# Fitting a minibinder to an HMA domain

How does a helical protein grip a surface that mixes greasy side chains, charges and exposed backbone? Nonpolar groups favor burial, while polar groups need new partners when they give up water. That is the problem posed by our target, an HMA domain-containing protein from Clostridia.

Target sequence: MKIKYTITGLDCPNCAAKLADKMSALDGVDSAKINFLTEKLTVETSLEENAAYALLQDAASAFSRDVKIEK

Starting minibinder, 89 residues: SNVSRADRAIAVRLLDEIIAIMRDGRDILIRARAAVRRAEAEASDPQAVLDVGDELQDIMEPLMRGDMSPATIQRAIDDTQRFRDRVAQ

Modelled complex:
Amino acid sequence: MKIKYTITGLDCPNCAAKLADKMSALDGVDSAKINFLTEKLTVETSLEENAAYALLQDAASAFSRDVKIEK
Amino acid sequence: SNVSRADRAIAVRLLDEIIAIMRDGRDILIRARAAVRRAEAEASDPQAVLDVGDELQDIMEPLMRGDMSPATIQRAIDDTQRFRDRVAQ
Repeated sequence: MKIKYTITGLDCPNCAAKLADKMSALDGVDSAKINFLTEKLTVETSLEENAAYALLQDAASAFSRDVKIEK
Repeated sequence: SNVSRADRAIAVRLLDEIIAIMRDGRDILIRARAAVRRAEAEASDPQAVLDVGDELQDIMEPLMRGDMSPATIQRAIDDTQRFRDRVAQ
């Protein structure tokens, strides 16, 4: 299943790439990609949507308190 | 392509704005992001703008890695111009 989110709070393009790598390593996440210009997070996952959102938001918050994921 | 004429015009205007931002050379990536957001909000089908943003991500990737040399910026300008001309057809 492919899900798209808005992700804000990343002011460093290299930071966006690092967070995408960390998210791609999460159990149940097949891939995660962040477009810095559109502020879109695209995720391929076998998780249920609410579980995926919670997992991704937890990873974003662990990376930086300023990073927010919006449905 | 089934992009509406109005959304194509928005995409072309965005690409012209991105070229201008790169020629100015100040705060390129933050200003480009703001320009993409404004175009997305204006478009009837935001996906048309998001698709443009995907190609811009690839074109501007060396800038995102921190290579802001004049040669690299000029190459990104040239690639964006070619993309803009393709969208305008």

The target presents nonpolar P13, F36 and L37 alongside acidic D11 and E39, and the binder faces them with helices 2 and 3. All structures and binding effects here are model predictions, and experiments might disagree. Each round mutates the parent, meaning the best design so far.

## Round 1: M64Q

Is binding better after M64Q, or not?

Prediction: Better, yes. On binder helix 3, methionine rests against target P13, F36 and L37. Glutamine gives up L37 but hydrogen-bonds to the backbone of target I34 and F36, while its own backbone bonds to target N14. Other contacts shift too, including a new salt bridge from binder R65 to target D21, so the added hydrogen bonds may be only part of the explanation. M64Q is carried forward.

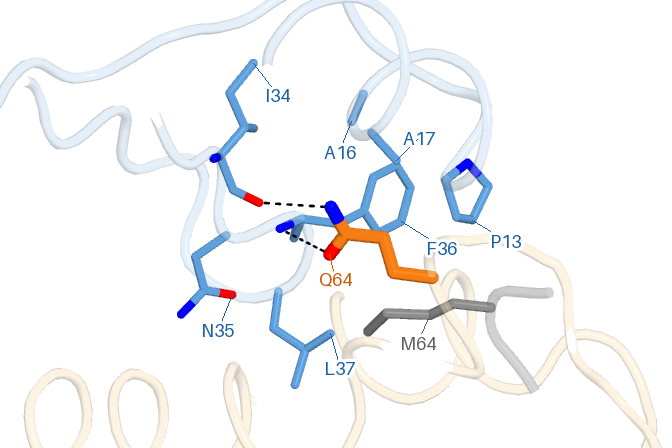
M64Q near target P13, I34, F36 and L37, with the old side chain gray, the new one orange and target residues blue. Dashes in these pictures mark polar contacts in a single prediction; the text counts only contacts that most of the models share.

## Round 2: R37E and R65F

Are R37E and R65F together harmful or helpful?

Prediction: Very harmful, apparently. In the parent, R37 on helix 2 pairs with target E39, and R65 on helix 3 with target D21. The variant cannot be placed reliably on the target. Removing both positive charges and setting an acid near E39 plausibly explains this, though we cannot divide the blame.

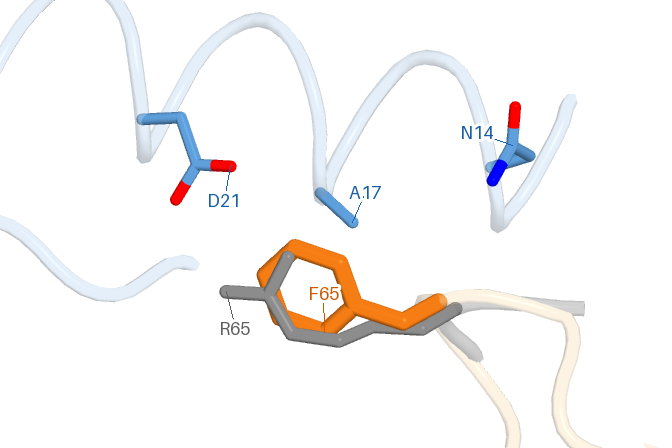
R65F beside target N14, A17 and D21.

## Round 3: R33V and G53S

Frankly, are R33V and G53S bad news for binding?

Prediction: Yes, modelled binding suffers badly. Binder R33, on helix 2, bonds to the backbone of target L10 and F36 and pairs with E39, while G53 on helix 3 makes a backbone hydrogen bond to target N35. No trustworthy arrangement emerges for the variant. Valine lacks arginine's reach and charge, and serine may crowd a close approach.

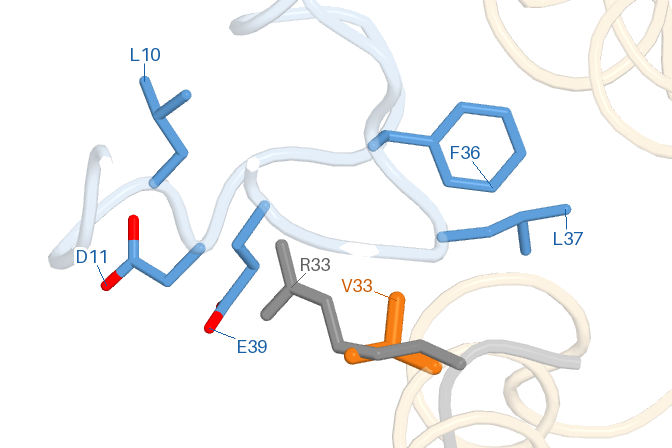
R33V among target L10, D11, F36, L37 and E39.

## Round 4: L50Y, Q57N and R65H

Is binding better after L50Y, Q57N and R65H, or not?

Prediction: No, it is expected to be far worse. In the parent, these helix 3 residues meet target T38, N35 and D21, respectively. The variant's position is too uncertain to read contacts from. Added bulk, shorter reach or lost charge could each contribute.

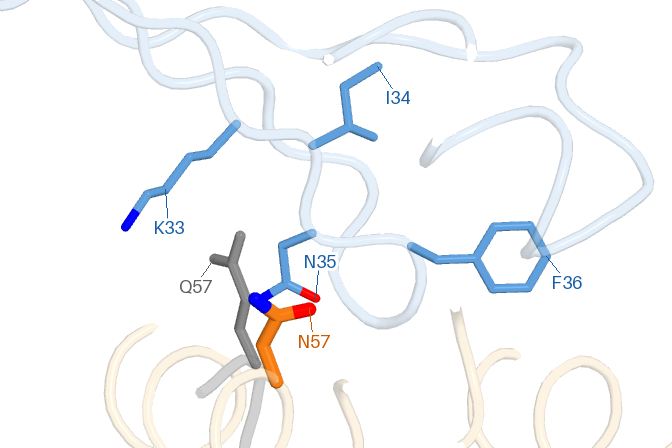
Q57N beside target I34, N35 and F36.

## Round 5: R33Q

Is R33Q harmful or helpful?

Prediction: Harmful, apparently. Glutamine still lies against target F36 and L37 and bonds to the F36 backbone, but the hydrogen bond to target L10 and the salt bridge to E39 disappear. Because this mutation comes alone, it suggests that arginine's long, charged side chain matters. The parent keeps R33.

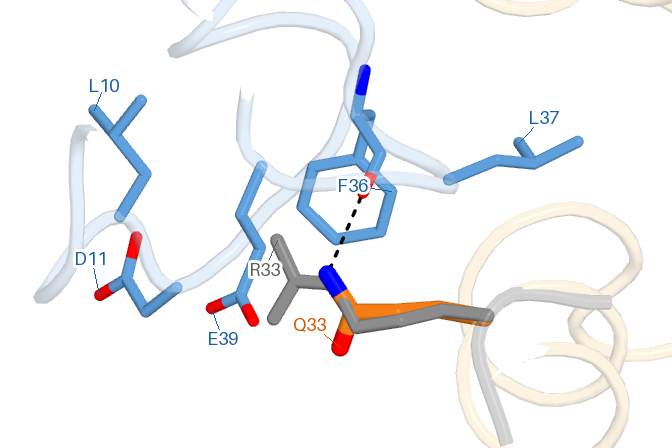
R33Q with target L10, F36, L37 and E39.

## Round 6: L29Y, R33K and L50I

Do L29Y, R33K and L50I spell trouble for binding?

Prediction: Yes, computed binding weakens. On helix 2, tyrosine adds target L37 to leucine's contacts with P13 and F36. Lysine preserves the salt bridge to target E39 but loses arginine's bonds to the backbone, and isoleucine only grazes target T38 and K40. Charge alone may be insufficient at binder position 33, although the accompanying mutations cloud that reading.

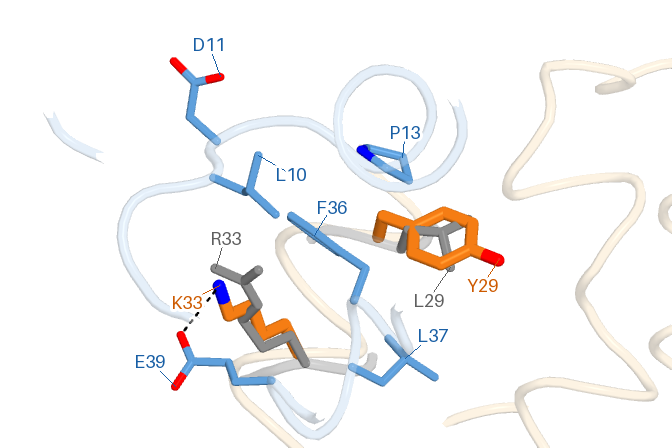
R33K and L29Y facing target L10, P13, F36, L37 and E39.

## Round 7: V36Q, P46E and Q64I

Is binding better after V36Q, P46E and Q64I, or not?

Prediction: Better, yes. On helix 2, Q36 reaches target T38 as well as the L37 that valine touches. Position 46, on helix 3, has no lasting target contact before or after. Binder I64 keeps target P13 and the backbone bond to N14 but loses glutamine's contacts with I34 and F36. Meanwhile, binder D54 gains a hydrogen bond to target N35, and binder Q57 one to the target's F36 backbone. All three mutations enter the parent, with their individual contributions unresolved.

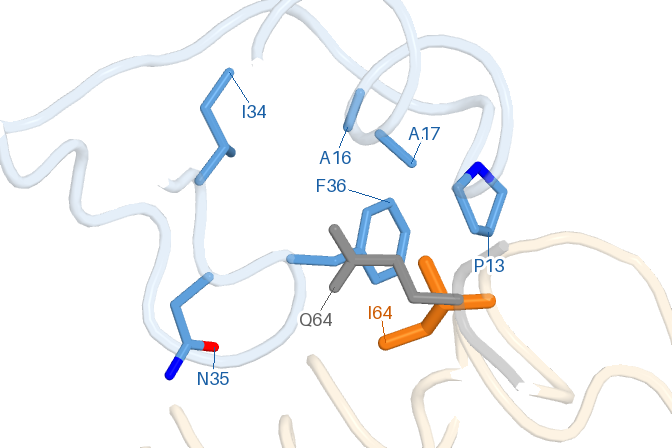
Q64I near target P13, I34 and F36.

## Round 8: E40L, L50D and I64M

Is the combination of E40L, L50D and I64M harmful or helpful?

Prediction: Severely harmful, it appears. Binder position 40, on helix 2, loses its faint touch on target T38, and D50 only brushes target T38 and K40, where leucine sits snugly. Methionine adds target L37 but lacks the backbone bond to N14. Binder L29 and R33 each lose an interaction with target F36, so several losses may be adding up.

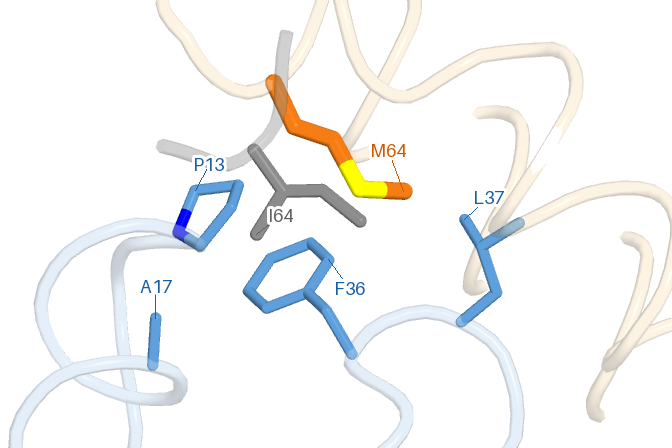
I64M beside target P13, A17, F36 and L37.

## Round 9: Q36N

Plainly put, is Q36N bad news for binding?

Prediction: Yes, predicted binding drops sharply. Asparagine offers the same amide on a side chain one carbon shorter, and it keeps target L37 while losing T38. Reach probably matters. Yet valine also misses T38 in an earlier parent, so that lost contact may not explain the whole drop.

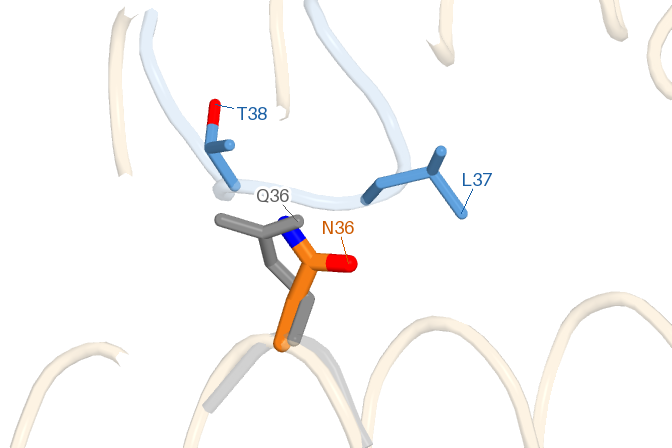
Q36N next to target L37 and T38.

## Round 10: E40L

Is binding better after E40L alone, or not?

Prediction: No, it is modelled as worse. Glutamate only skims target T38, and leucine makes no consistent contact. Binder R33 again loses its bond to the target's F36 backbone, as in round 8. The cost may therefore be indirect, since the local contacts explain little.

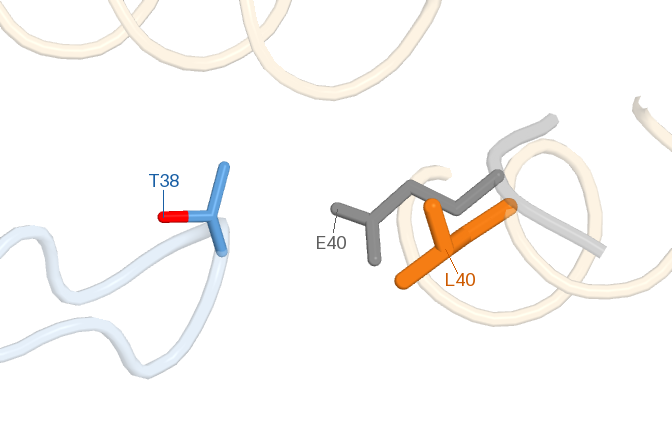
E40L near target T38.

## Round 11: L50D

Is L50D by itself harmful or helpful?

Prediction: Harmful, apparently. Aspartate trades leucine's packing against target T38 and K40 for a salt bridge with target K4. Exposed ion pairs compete with water, so this one plausibly fails to repay the lost packing.

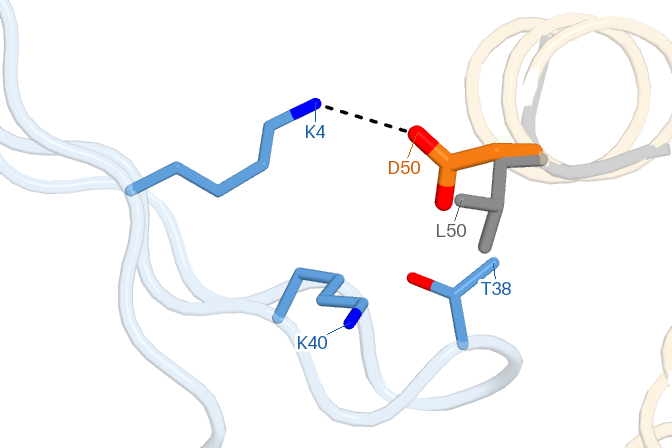
L50D among target K4, T38 and K40.

## Round 12: A11L, L50D and I73R

Honestly, are A11L, L50D and I73R bad news for binding?

Prediction: No, the news is neutral, with computed binding about the same. D50 makes the same trade for target K4. Binder positions 11, on helix 1, and 73, on helix 4, make no sustained target contact in either form. Together their mutations seem to offset L50D, for reasons the contacts do not reveal. The parent stays.

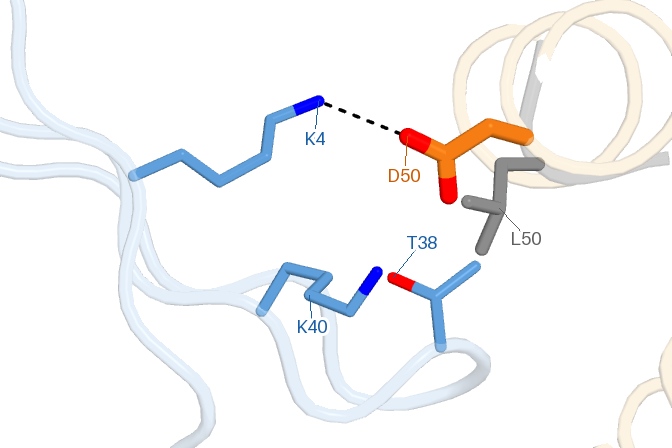
L50D in this combination, with target K4, T38 and K40.

## Round 13: L50D and I64M

Is binding better after L50D and I64M, or not?

Prediction: No, it is expected to be much worse. D50 again pairs with target K4. Methionine keeps isoleucine's contacts and adds target F36 and L37, but binder L29 loses its hold on F36. The drop exceeds that of L50D alone, suggesting that methionine carries its own cost here, perhaps by disturbing neighboring packing.

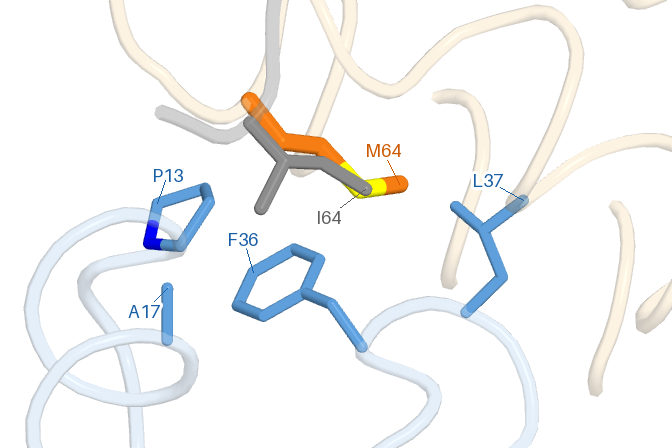
I64M with target P13, A17, F36 and L37.

## Round 14: A11L and I28P

Are A11L and I28P harmful or helpful?

Prediction: Helpful, apparently. Neither position holds a steady contact with the target before or after, so the contacts offer no explanation. Proline usually strains a helix and might reshape helix 2, but that is conjecture, and neither mutation is tested alone. Both join the parent.

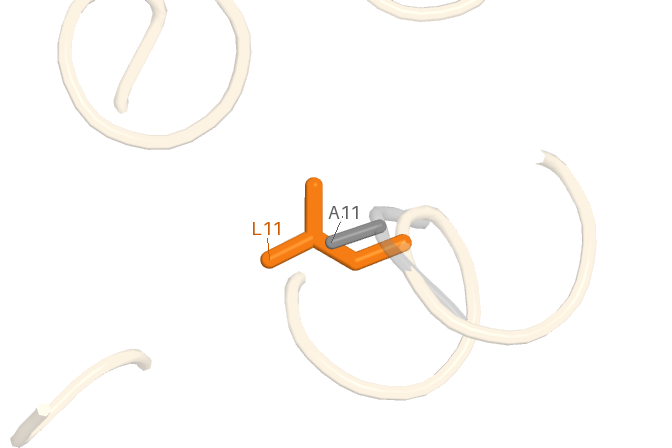
A11L, with no target residue close enough to draw.

## Round 15: V3L

Does V3L spell trouble for binding?

Prediction: No, modelled binding is essentially unchanged. In this loop near the binder's N-terminus, neither valine nor leucine engages the target, which probably explains the indifference. The parent retains valine.

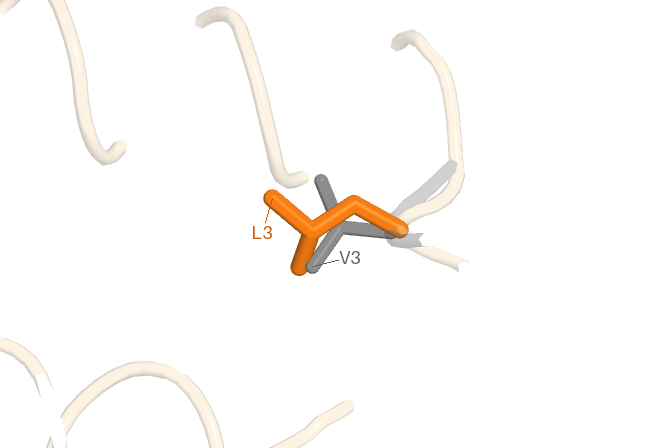
V3L, with no target residue near enough to show.

## Round 16: L29Q

Is binding better after L29Q, or not?

Prediction: No, it is predicted to be far worse. Binder L29 nestles against target P13 and F36, whereas the glutamine variant finds no dependable placement. A polar amide is presumably a poor partner for those nonpolar rings.

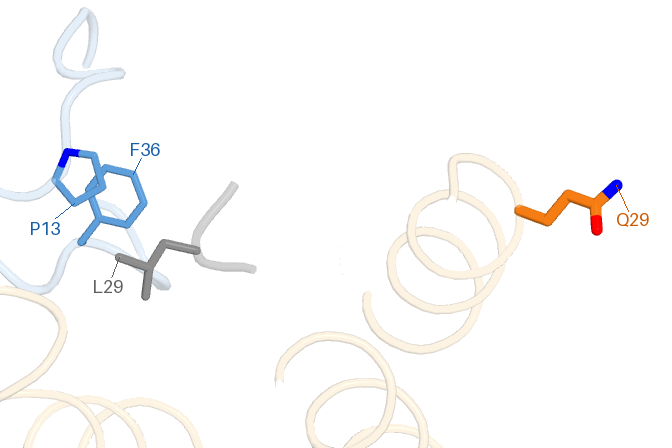
L29Q laid onto the parent's pose, beside target P13 and F36.

## Round 17: Q57T

Is Q57T harmful or helpful?

Prediction: Very harmful, apparently. Binder Q57 lies against target N35 and bonds to the backbone of I34 and F36. Threonine bonds to N35 instead, and binder R33, Q36 and G53 each lose an interaction. The shorter, branched side chain seems unable to span the gap to the target's backbone, unsettling the wider interface.

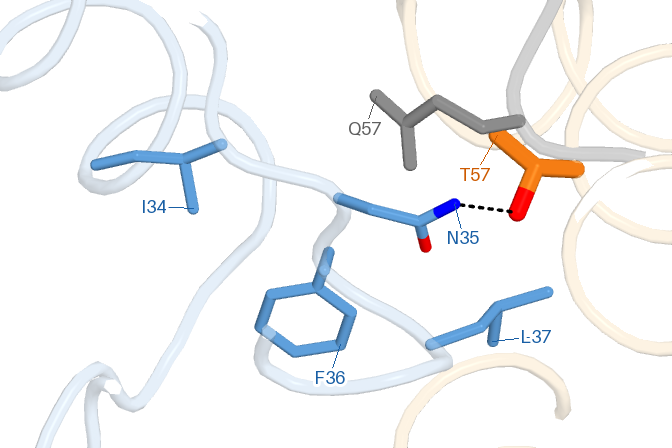
Q57T beside target I34, N35, F36 and L37.

## Round 18: R33Y and L56D

Frankly, are R33Y and L56D bad news for binding?

Prediction: Yes, expected binding suffers greatly. The parent's R33 pairs with target D11 and E39 and bonds to the target's backbone, while L56 on helix 3 leans on target L37. The variant has no reliable binding geometry. Tyrosine cannot supply those salt bridges, and aspartate puts charge beside a greasy side chain, so either could be responsible.

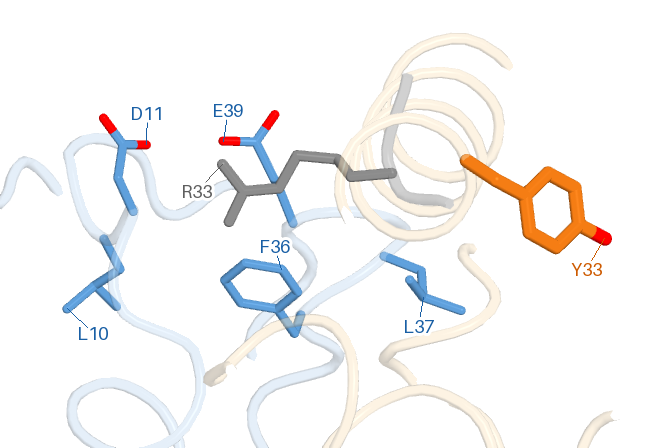
R33Y laid onto the parent's pose, among target L10, D11, F36, L37 and E39.

## What does this target want?

The best design is the parent from round 14, predicted to bind far better than the start, with a confidently modelled interface. Its net mutations are A11L, I28P, V36Q, P46E and M64I.

Final sequence: SNVSRADRAILVRLLDEIIAIMRDGRDPLIRARAAQRRAEAEASDEQAVLDVGDELQDIMEPLIRGDMSPATIQRAIDDTQRFRDRVAQ

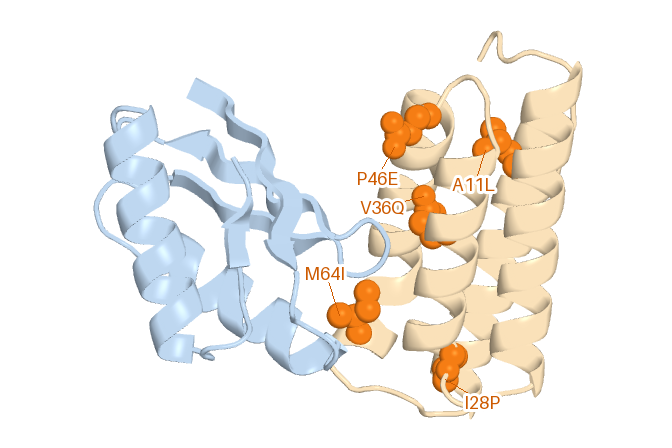
The whole final complex, with the target pale blue, the binder pale orange and side chains that differ from the start as orange spheres.

The predictions favor nonpolar packing combined with long polar side chains. For packing, binder L29 and I30 cover target F36, binder L29 and I64 meet target P13, binder L56 meets target L37, and binder L50 rests on target T38 and K40. At position 64, glutamine and isoleucine both appear in improved designs, while methionine looks less suitable.

For polar contacts, they favor arginine at binder position 33, reaching both the target's backbone and its acids D11 and E39. Glutamine is preferred at 57, for the backbone of target I34 and F36, and at 36, for target L37 and T38. Binder R37 and R65 pair with target E39 and D21, and binder G53 and D54 bond to target N35, though none of these is tested alone.

The predictions argue against shortening either glutamine, replacing R33, putting an amide at binder position 29 or an acid at 50, and swapping binder E40 for leucine. They also suggest looking beyond the interface, since mutations with no direct target contact can together improve predicted binding.